The target is a putative gamma-glutamylcyclotransferase from a Hydrogenedentes bacterium, possibly one domain of it: MNHLVFAYGTLLISGVQEAVLGRAIPGRPDRLRGYRKTTLQDGTDSFPNLAPEADGRVDGRVIEVTQDELNRIDMYEGDLYARHRVTLESGTEAWVYYS
The starting binder is a 78-residue helical minibinder: MSRAREALAAALREALERGLSAREFVRRLEEDFFEQIDEDDEVDRELLELFELTLVALLDGDQEGVEEYHRRFEEAVQ

Computed backbone of the complex, before any changes:
């Protein structure tokens, strides 16, 4: 019933986690290979994003969330991002948000 | 006024006047608010609470909440 989410952007901020999830979840460090961090422009704002890159890697953290918490992350990430299934460097399967 | 207070003031005003998504609200604050807040300061602790309450209000579509937290911000910094 719980889900693993690989966070690499604003969801890492404890205040954001408190507001979105109702609790802070430090998680544990992990790495996503095959991608690089990029920037998504939306009007005058820029947001963290990912793009495929064969030799790329992205450092982040894995947090374990309930289904209700995952739904709230979907709301927070909005229409700009989609949820994708990945296998992290550790072998952990997790969700990750990028456009 | 501190940079954290100025950043929150501007973000709250923008949320009231033009609307912001939760993620846009966080983006407005990222560098100026979170790195500058002093948790030992009484006013700054209230500002952090107002940030969290406003973010919840934005996620829930609660415009009355956004208005209320802006009012509380103004009281806190006077």
């Amino acid at each position: 019933m719980n889900h693993l989410v690989f966070a690499y952007g604003t969801l890492l901020i404890s205040g954001v986690q408190e507001a979105v999830l109702g609790r802070a979840i430090p998680g544990r460090p992990d790495r996503l290979r095959g991608y690089r961090k990029t920037t998504l422009q939306d009007g005058t704002d820029s947001f963290p994003n990912l793009a495929p890159e064969a030799d790329g890697r992205v450092d982040g953290r894995v947090i374990e969330v309930t289904q209700d918490e995952l739904n709230r992350i979907d709301m927070y990430e909005g229409d700009l991002y989609a949820r994708h299934r990945v296998t992290l460097e550790s072998g952990t399967e997790a969700w990750v948000y990028y456009s | 006024m501190s940079r954290a207070r100025e950043a929150l003031a501007a973000a709250l005003r923008e949320a009231l006047e033009r609307g912001l998504s939760a993620r846009e609200f966080v983006r407005r604050l990222e560098e100026d608010f979170f790195e500058q807040i002093d948790e030992d300061d009484e006013v700054d602790r209230e500002l952090l609470e107002l940030f969290e309450l406003t973010l919840v209000a934005l996620l829930d579509g609660d415009q009355e909440g956004v208005e209320e937290y802006h009012r509380r911000f103004e009281e806190a910094v006077q």

The site on the target combines three surfaces. Helical residues supply most of it: Thr10, Ser14, Gly15, Val16, Glu18, Ala19 and Val20, then Arg72, Met75, Tyr76 and Glu77. A strand adds Asp45, Ser46 and Phe47, and loops add Ile13, Gly78, Leu80 and Tyr81. The site is thus largely apolar, with acidic patches and one basic residue, Arg72. The binder meets it with helix 2, helix 3 and the loop between them. Each variant below is compared with its parent sequence, the best design up to that point. Structures and effects on binding alike are computed, judged from how a structure prediction model rates the interface; nothing here has been measured.

The mutation L59V shortens a helix 3 side chain. In the parent sequence, Leu59 of the binder packs against the target's Val20, Met75 and Tyr76. The variant performs on a par with its parent in silico, so the parent sequence stays. Val59 keeps Met75 and Tyr76 but loses Val20, while the binder's Leu55 picks up Tyr76. One apolar side chain replaces another, which probably explains the small effect.

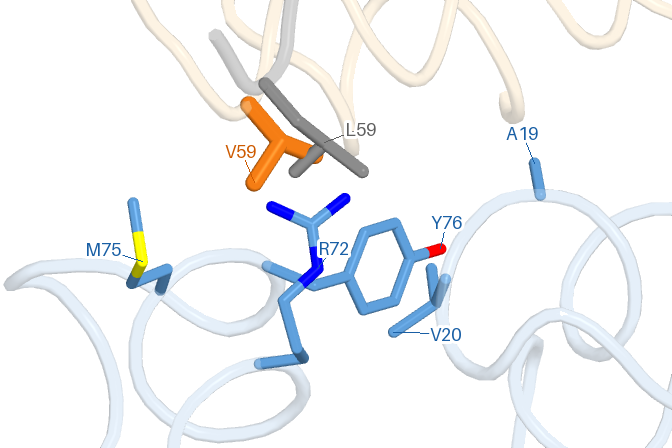
Close-up of L59V, with the old side chain in gray, the new one in orange and target residues Val20, Met75 and Tyr76 among those in blue. Dashes in these pictures mark polar contacts in a single prediction; some don't hold up in repeat predictions, and the text doesn't count them.

E24S/F51Y changes both helices. Glu24, on helix 2, leans on the target's Phe47 but sits near Asp42 and Asp45, which share its negative charge. Phe51, on helix 3, packs on Gly15. The double variant neither outperforms nor underperforms in silico, and the parent sequence is kept. Ser24 forms a hydrogen bond with Asp45 but gives up Phe47, and Tyr51 makes only light contact with Gly15 and Val16. Relief from charge repulsion may be offset by the lost packing.

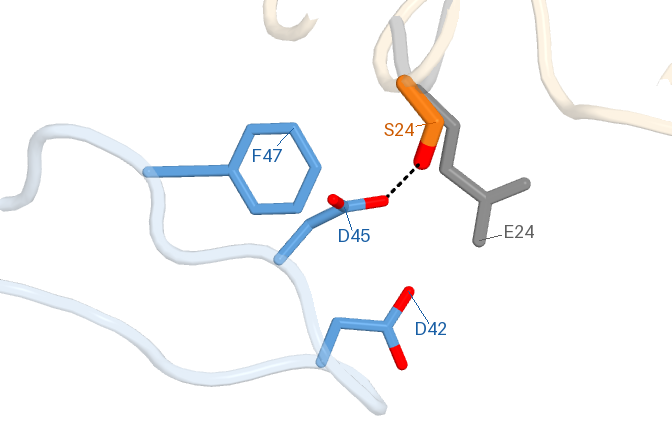
Close-up of E24S beside target residues Asp42, Asp45 and Phe47.

In R28F/E52D, the helix 2 mutation removes an arginine that forms a salt bridge with the target's Asp45. The helix 3 mutation shortens Glu52, which lightly touches Gly15, Glu18 and Ala19. This variant underperforms in silico and is dropped. The model places neither new side chain with confidence. Phenylalanine cannot replace arginine's charge opposite Asp45, a likely cost, though the pair does not show how much each mutation contributes.

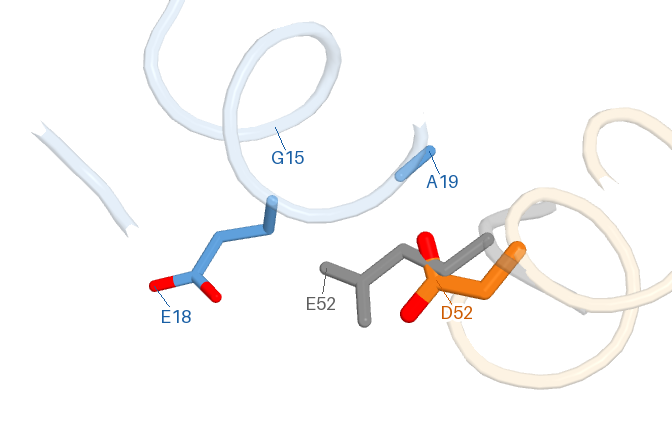
Close-up of E52D facing target residues Gly15, Glu18 and Ala19.

R23L/F34Y/F51L touches three contact positions. Arg23, on helix 2, packs on the target's Phe47, Leu80 and Tyr81 and hydrogen-bonds to the backbone of Glu77. Phe34, in the loop, packs on Ile13, and Phe51 on Gly15. The triple variant underperforms its parent by a wide margin in silico, and none of its new side chains has a dependable position. Leucine at 23 has no polar group with which to keep the hydrogen bond, a plausible part of the loss, but the three mutations cannot be separated.

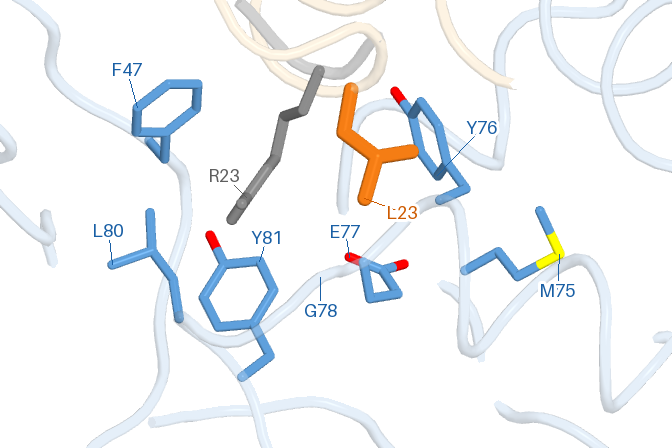
Close-up of R23L, laid onto the parent's pose, near target residues Phe47, Glu77, Leu80 and Tyr81.

R23Y/E30V/L59Y again alters Arg23, with the contacts just described. It also replaces Glu30, a helix 2 residue that brushes Thr10 and Ile13, and Leu59, which packs on Val20, Met75 and Tyr76. In silico the variant falls far short of the parent sequence, which remains in place. No reliable placement emerges for the three replacements. Losing arginine's positive charge near Glu77 may contribute, as may the bulkier tyrosine at 59; the combination leaves their shares open.

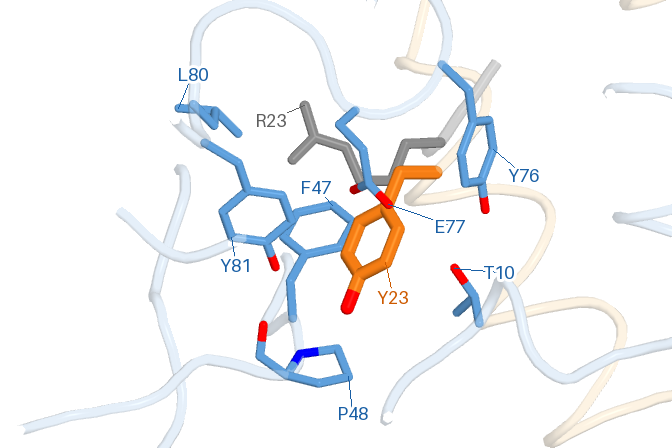
Close-up of R23Y, laid onto the parent's pose, with target residues Phe47, Tyr76, Glu77, Leu80 and Tyr81.

V26Q/L55F works on the apolar middle of the interface. Val26, on helix 2, packs on the target's Thr10, Val16 and Tyr76, while Leu55, on helix 3, packs on Ala19. The pair underperforms heavily in silico, and the parent sequence stands. Neither Gln26 nor Phe55 is positioned confidently. A polar amide is probably a poor match for the surroundings of Val26, although the larger ring at 55 could be equally responsible.

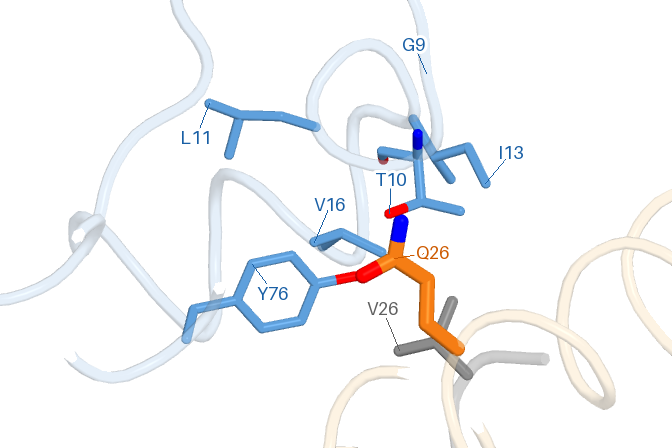
Close-up of V26Q, laid onto the parent's pose, with target residues Thr10, Val16 and Tyr76.

F51L tests position 51 alone. Phe51 packs on the target's Gly15 from helix 3. The variant underperforms in silico, clearly though not drastically, and is set aside. Leu51 has no trustworthy modelled contacts. Leucine is apolar too, so the loss suggests that the aromatic ring itself matters here.

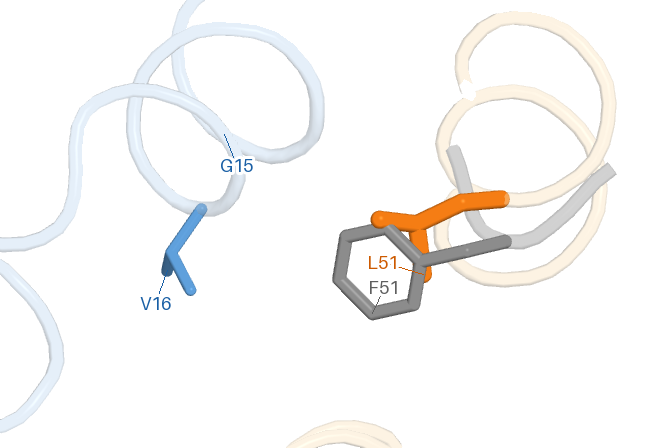
Close-up of F51L at target residues Gly15 and Val16.

V56R puts a long, charged side chain on helix 3, where Val56 packs on the target's Ala19. The variant strongly outperforms its parent in silico and becomes the new parent sequence. Arg56 still packs on Ala19 and adds hydrogen bonds to the backbone of Glu18 and Ala19, while Glu52 of the binder now packs on Gly15 and Glu18. The new arginine also lies near Arg72, a like charge. The added hydrogen bonds, impossible for valine's side chain, probably outweigh that repulsion.

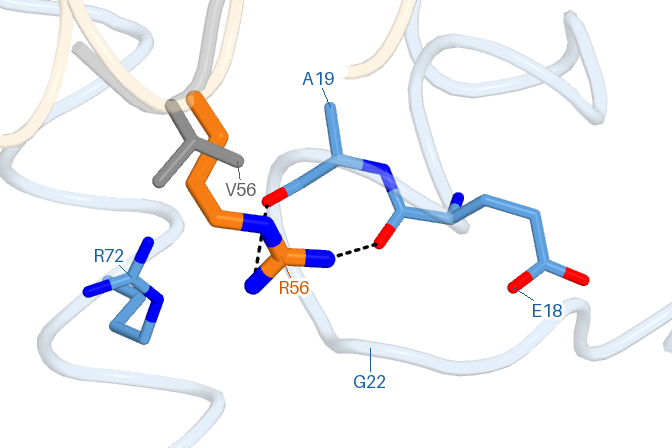
Close-up of V56R with target residues Glu18, Ala19 and Arg72.

A22P/F34L is built on the V56R design. Ala22, near the start of helix 2, packs on the target's Tyr76, and Phe34 packs on Ile13 from the loop. Together the mutations outperform the parent in silico, and both are carried forward. Pro22 and Leu34 keep those same contacts. Glu30 gains packing on Ile13, while Arg27 loses a hydrogen bond to Ser46. These contacts do not account for the gain; proline's rigidity near a helix start may help, but neither mutation is tested alone.

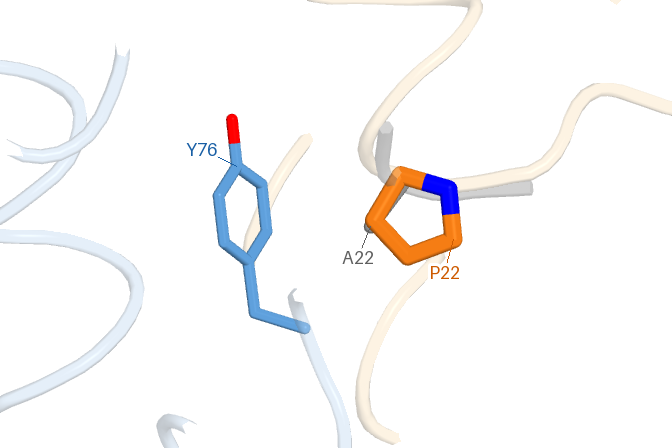
Close-up of A22P against target residue Tyr76.

R23L/F51Y/E52D revisits three positions. Arg23 now packs on the target's Phe47 and Tyr76 and hydrogen-bonds to the backbone of Glu77; Phe51 lightly touches Gly15 and Val16; Glu52 packs on Gly15. The variant underperforms in silico, so the parent sequence is retained. Leu23 packs on Phe47, Tyr76, Glu77 and Tyr81 but loses the hydrogen bond, and Tyr51 and Asp52 make only slight contact. Elsewhere, Leu34 loses Ile13, Leu55 loses Val16 and Leu59 loses Met75. Apolar packing at 23 apparently does not make up for these combined losses.

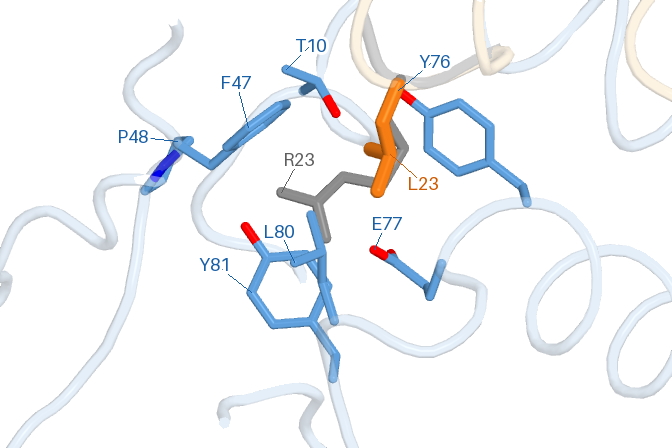
Close-up of R23L amid target residues Phe47, Tyr76, Glu77 and Tyr81.

L55N is a single mutation on helix 3, where Leu55 now packs on the target's Val16 and Ala19. In silico the variant is far weaker than its parent and is not kept. Asn55 has no confident placement. Its polar amide probably suits these two apolar residues badly.

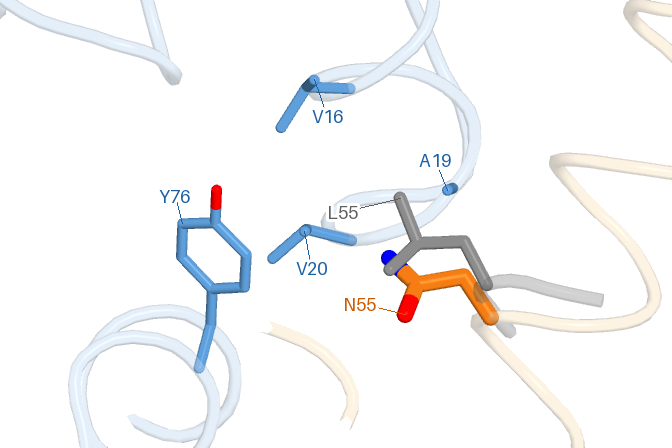
Close-up of L55N near target residues Val16 and Ala19.

E24Q/D38E/L48Y combines a helix 2 mutation, a loop mutation and a helix 3 mutation. Glu24 sits close to the like-charged Asp42 and Asp45 of the target; neither Asp38 nor Leu48 holds a steady contact. The triple variant outperforms in silico and supplies the next parent sequence. Gln24 now packs on and hydrogen-bonds to Asp45. Tyr48 hydrogen-bonds to Ser14 and to the backbone of Gly15, on which it also packs. Glu38 still touches nothing steadily. Less repulsion at 24 and new polar contacts at 48 are the likely sources, in unknown proportion.

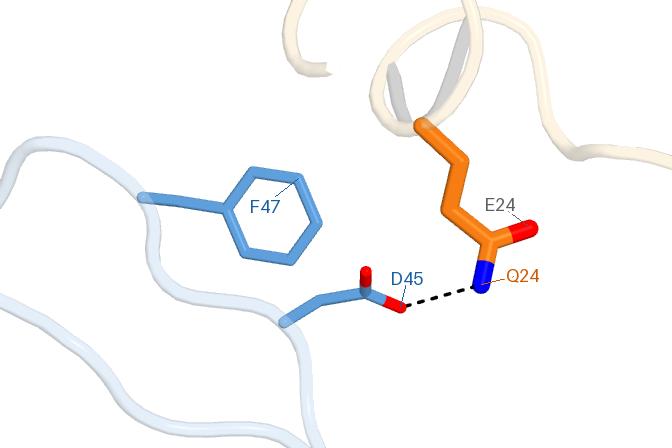
Close-up of E24Q with target residues Asp45 and Phe47.

R27Y/Y48V/L59Q starts from that design. Arg27 packs on the target's Phe47 and hydrogen-bonds to the backbone of Ser46. Tyr48 holds Ser14 and Gly15, and Leu59 packs on Val20, Met75 and Tyr76. The variant underperforms by a large margin in silico, leaving the parent sequence unchanged. Tyr27 keeps only Phe47, and Val48 has no steady contact. Gln59 retains its packing and even adds a hydrogen bond to the backbone of Arg72. Arg23 gains a salt bridge with Glu77, but Glu52 loses Gly15 and Arg56 loses Ala19. The hydrogen bonds lost at 27 and 48 may weigh most.

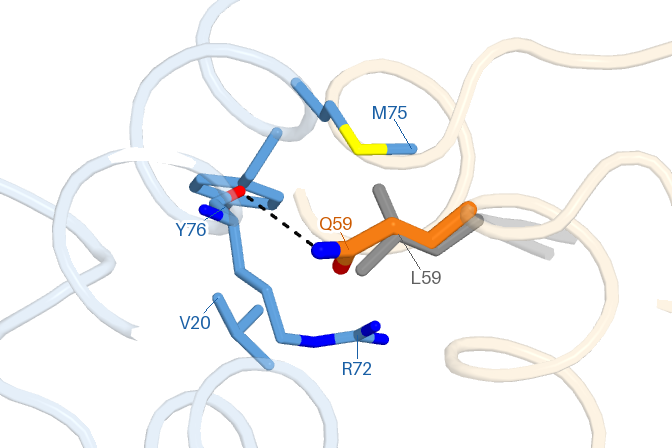
Close-up of L59Q beside target residues Val20, Arg72, Met75 and Tyr76.

R5E reverses a charge on helix 1, where Arg5 has no steady contact with the target. The variant is level with its parent in silico, and the parent sequence is retained. Glu5 makes no steady contact either, so a small effect is unsurprising.

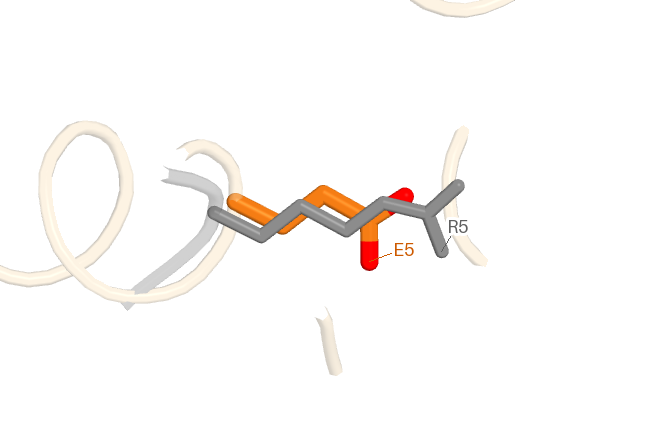
Close-up of R5E, with no target residue near enough to be drawn.

V26T isolates position 26, where Val26 packs on the target's Thr10, Val16 and Tyr76. The variant underperforms in silico and goes no further. Thr26 hydrogen-bonds to Tyr76 and packs on it, but loses Thr10 and Val16. Nearby, Arg23 exchanges its hydrogen bond to the backbone of Glu77 for a salt bridge with that residue, and also packs on Thr10. Arg27 packs on Asp45 but loses the backbone of Ser46, and Arg28 loses its salt bridge with Asp45. Threonine is close to valine in size, so its added polarity is the likely problem.

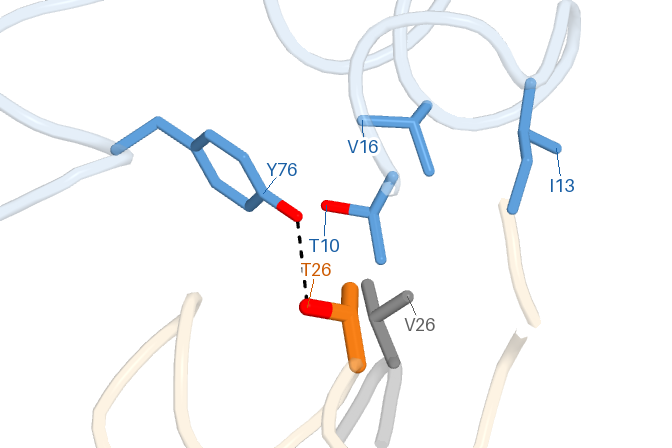
Close-up of V26T with target residues Thr10, Val16 and Tyr76.

R23L/L34F/L55M returns to the arginine that packs on the target's Phe47, Tyr76, Glu77, Leu80 and Tyr81 and hydrogen-bonds to the backbone of Glu77. It also restores the original Phe34 in place of Leu34, which packs on Ile13, and changes Leu55, which packs on Val16 and Ala19. The variant greatly underperforms in silico and is rejected. Leu23 keeps most of its packing but loses Leu80 and the hydrogen bond. Phe34 adds Val16, Met55 swaps Val16 for Tyr76, and Glu52 loses Gly15 and Glu18. The missing hydrogen bond is a probable factor, yet the contacts do not fully explain so large a drop.

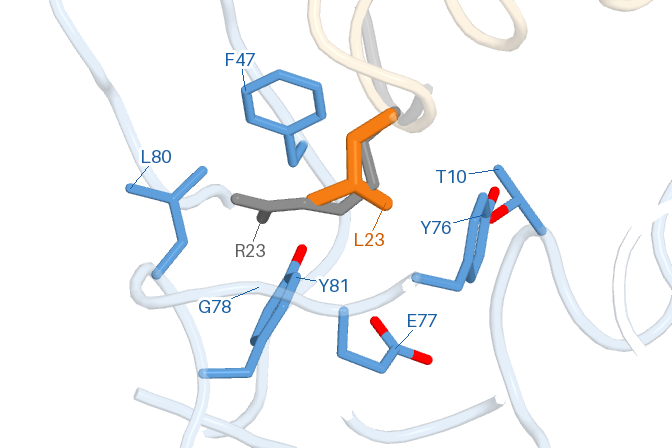
Close-up of R23L on the later parent, with target residues Phe47, Tyr76, Glu77, Leu80 and Tyr81.

R27K/R28N/L55Y alters two neighboring arginines and the helix 3 leucine. Arg27 hydrogen-bonds to the backbone of the target's Ser46 and packs on Phe47, Arg28 pairs with Asp45 in a salt bridge, and Leu55 packs on Val16 and Ala19. In silico, the variant lags far behind the parent sequence, which is kept. None of the three new side chains is confidently placed. Asparagine lacks the charge to pair with Asp45, a likely contributor alongside the bulkier tyrosine at 55.

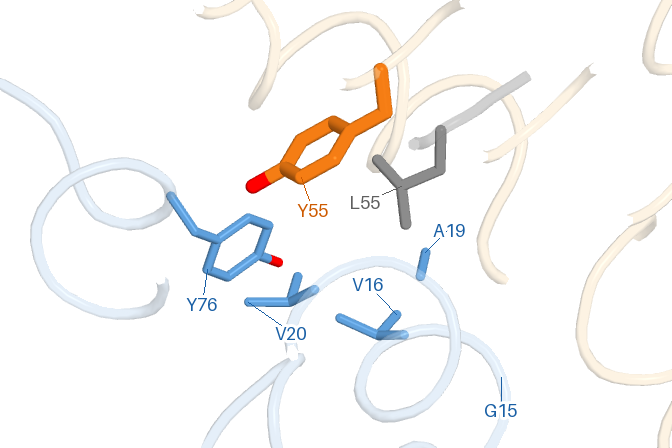
Close-up of L55Y with target residues Val16, Ala19 and Tyr76.

The best design overall is therefore the E24Q/D38E/L48Y variant, which also carries V56R, A22P and F34L; it strongly outperforms the starting design in silico: MSRAREALAAALREALERGLSPRQFVRRLEEDFLEQIEEDDEVDRELYELFELTLRALLDGDQEGVEEYHRRFEEAVQ

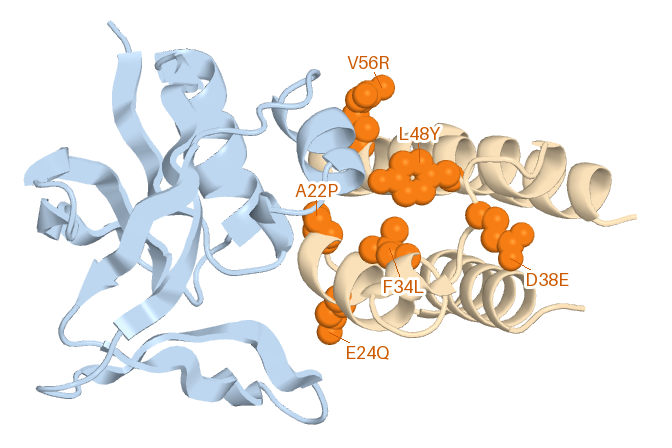
The whole final complex, with the target in pale blue, the binder in pale orange and the side chains that differ from the start as orange spheres.

For this target, the predictions favor an apolar center flanked by well-placed polar groups. At 26, valine suits Thr10, Val16 and Tyr76; threonine alone is predicted to be worse, and glutamine fails in a pair. At 55, leucine suits Val16 and Ala19: asparagine alone is strongly disfavored, and phenylalanine, methionine and tyrosine appear only in losing combinations. Position 59 accepts valine as well as leucine, while tyrosine and glutamine remain doubtful. Position 51 favors an aromatic ring over leucine, with tyrosine's value unsettled.

Around this center, the clearest gain is arginine at 56, which reaches the backbone of Glu18 and Ala19. Arginines at 23, 27 and 28 look worth keeping for Glu77, Ser46 and Asp45, although every replacement there was tested alongside others. Near Asp42 and Asp45, a neutral polar residue at 24 seems preferable to a negative one, and tyrosine at 48 offers contacts with Ser14 and Gly15; both come from a combined gain. The same caution applies to proline at 22 and leucine at 34. What to avoid is polarity at 26 or 55, and, more tentatively, the loss of positive charge opposite Asp45 or the shortening of Glu52. Changes far from the target, as at position 5, promise little.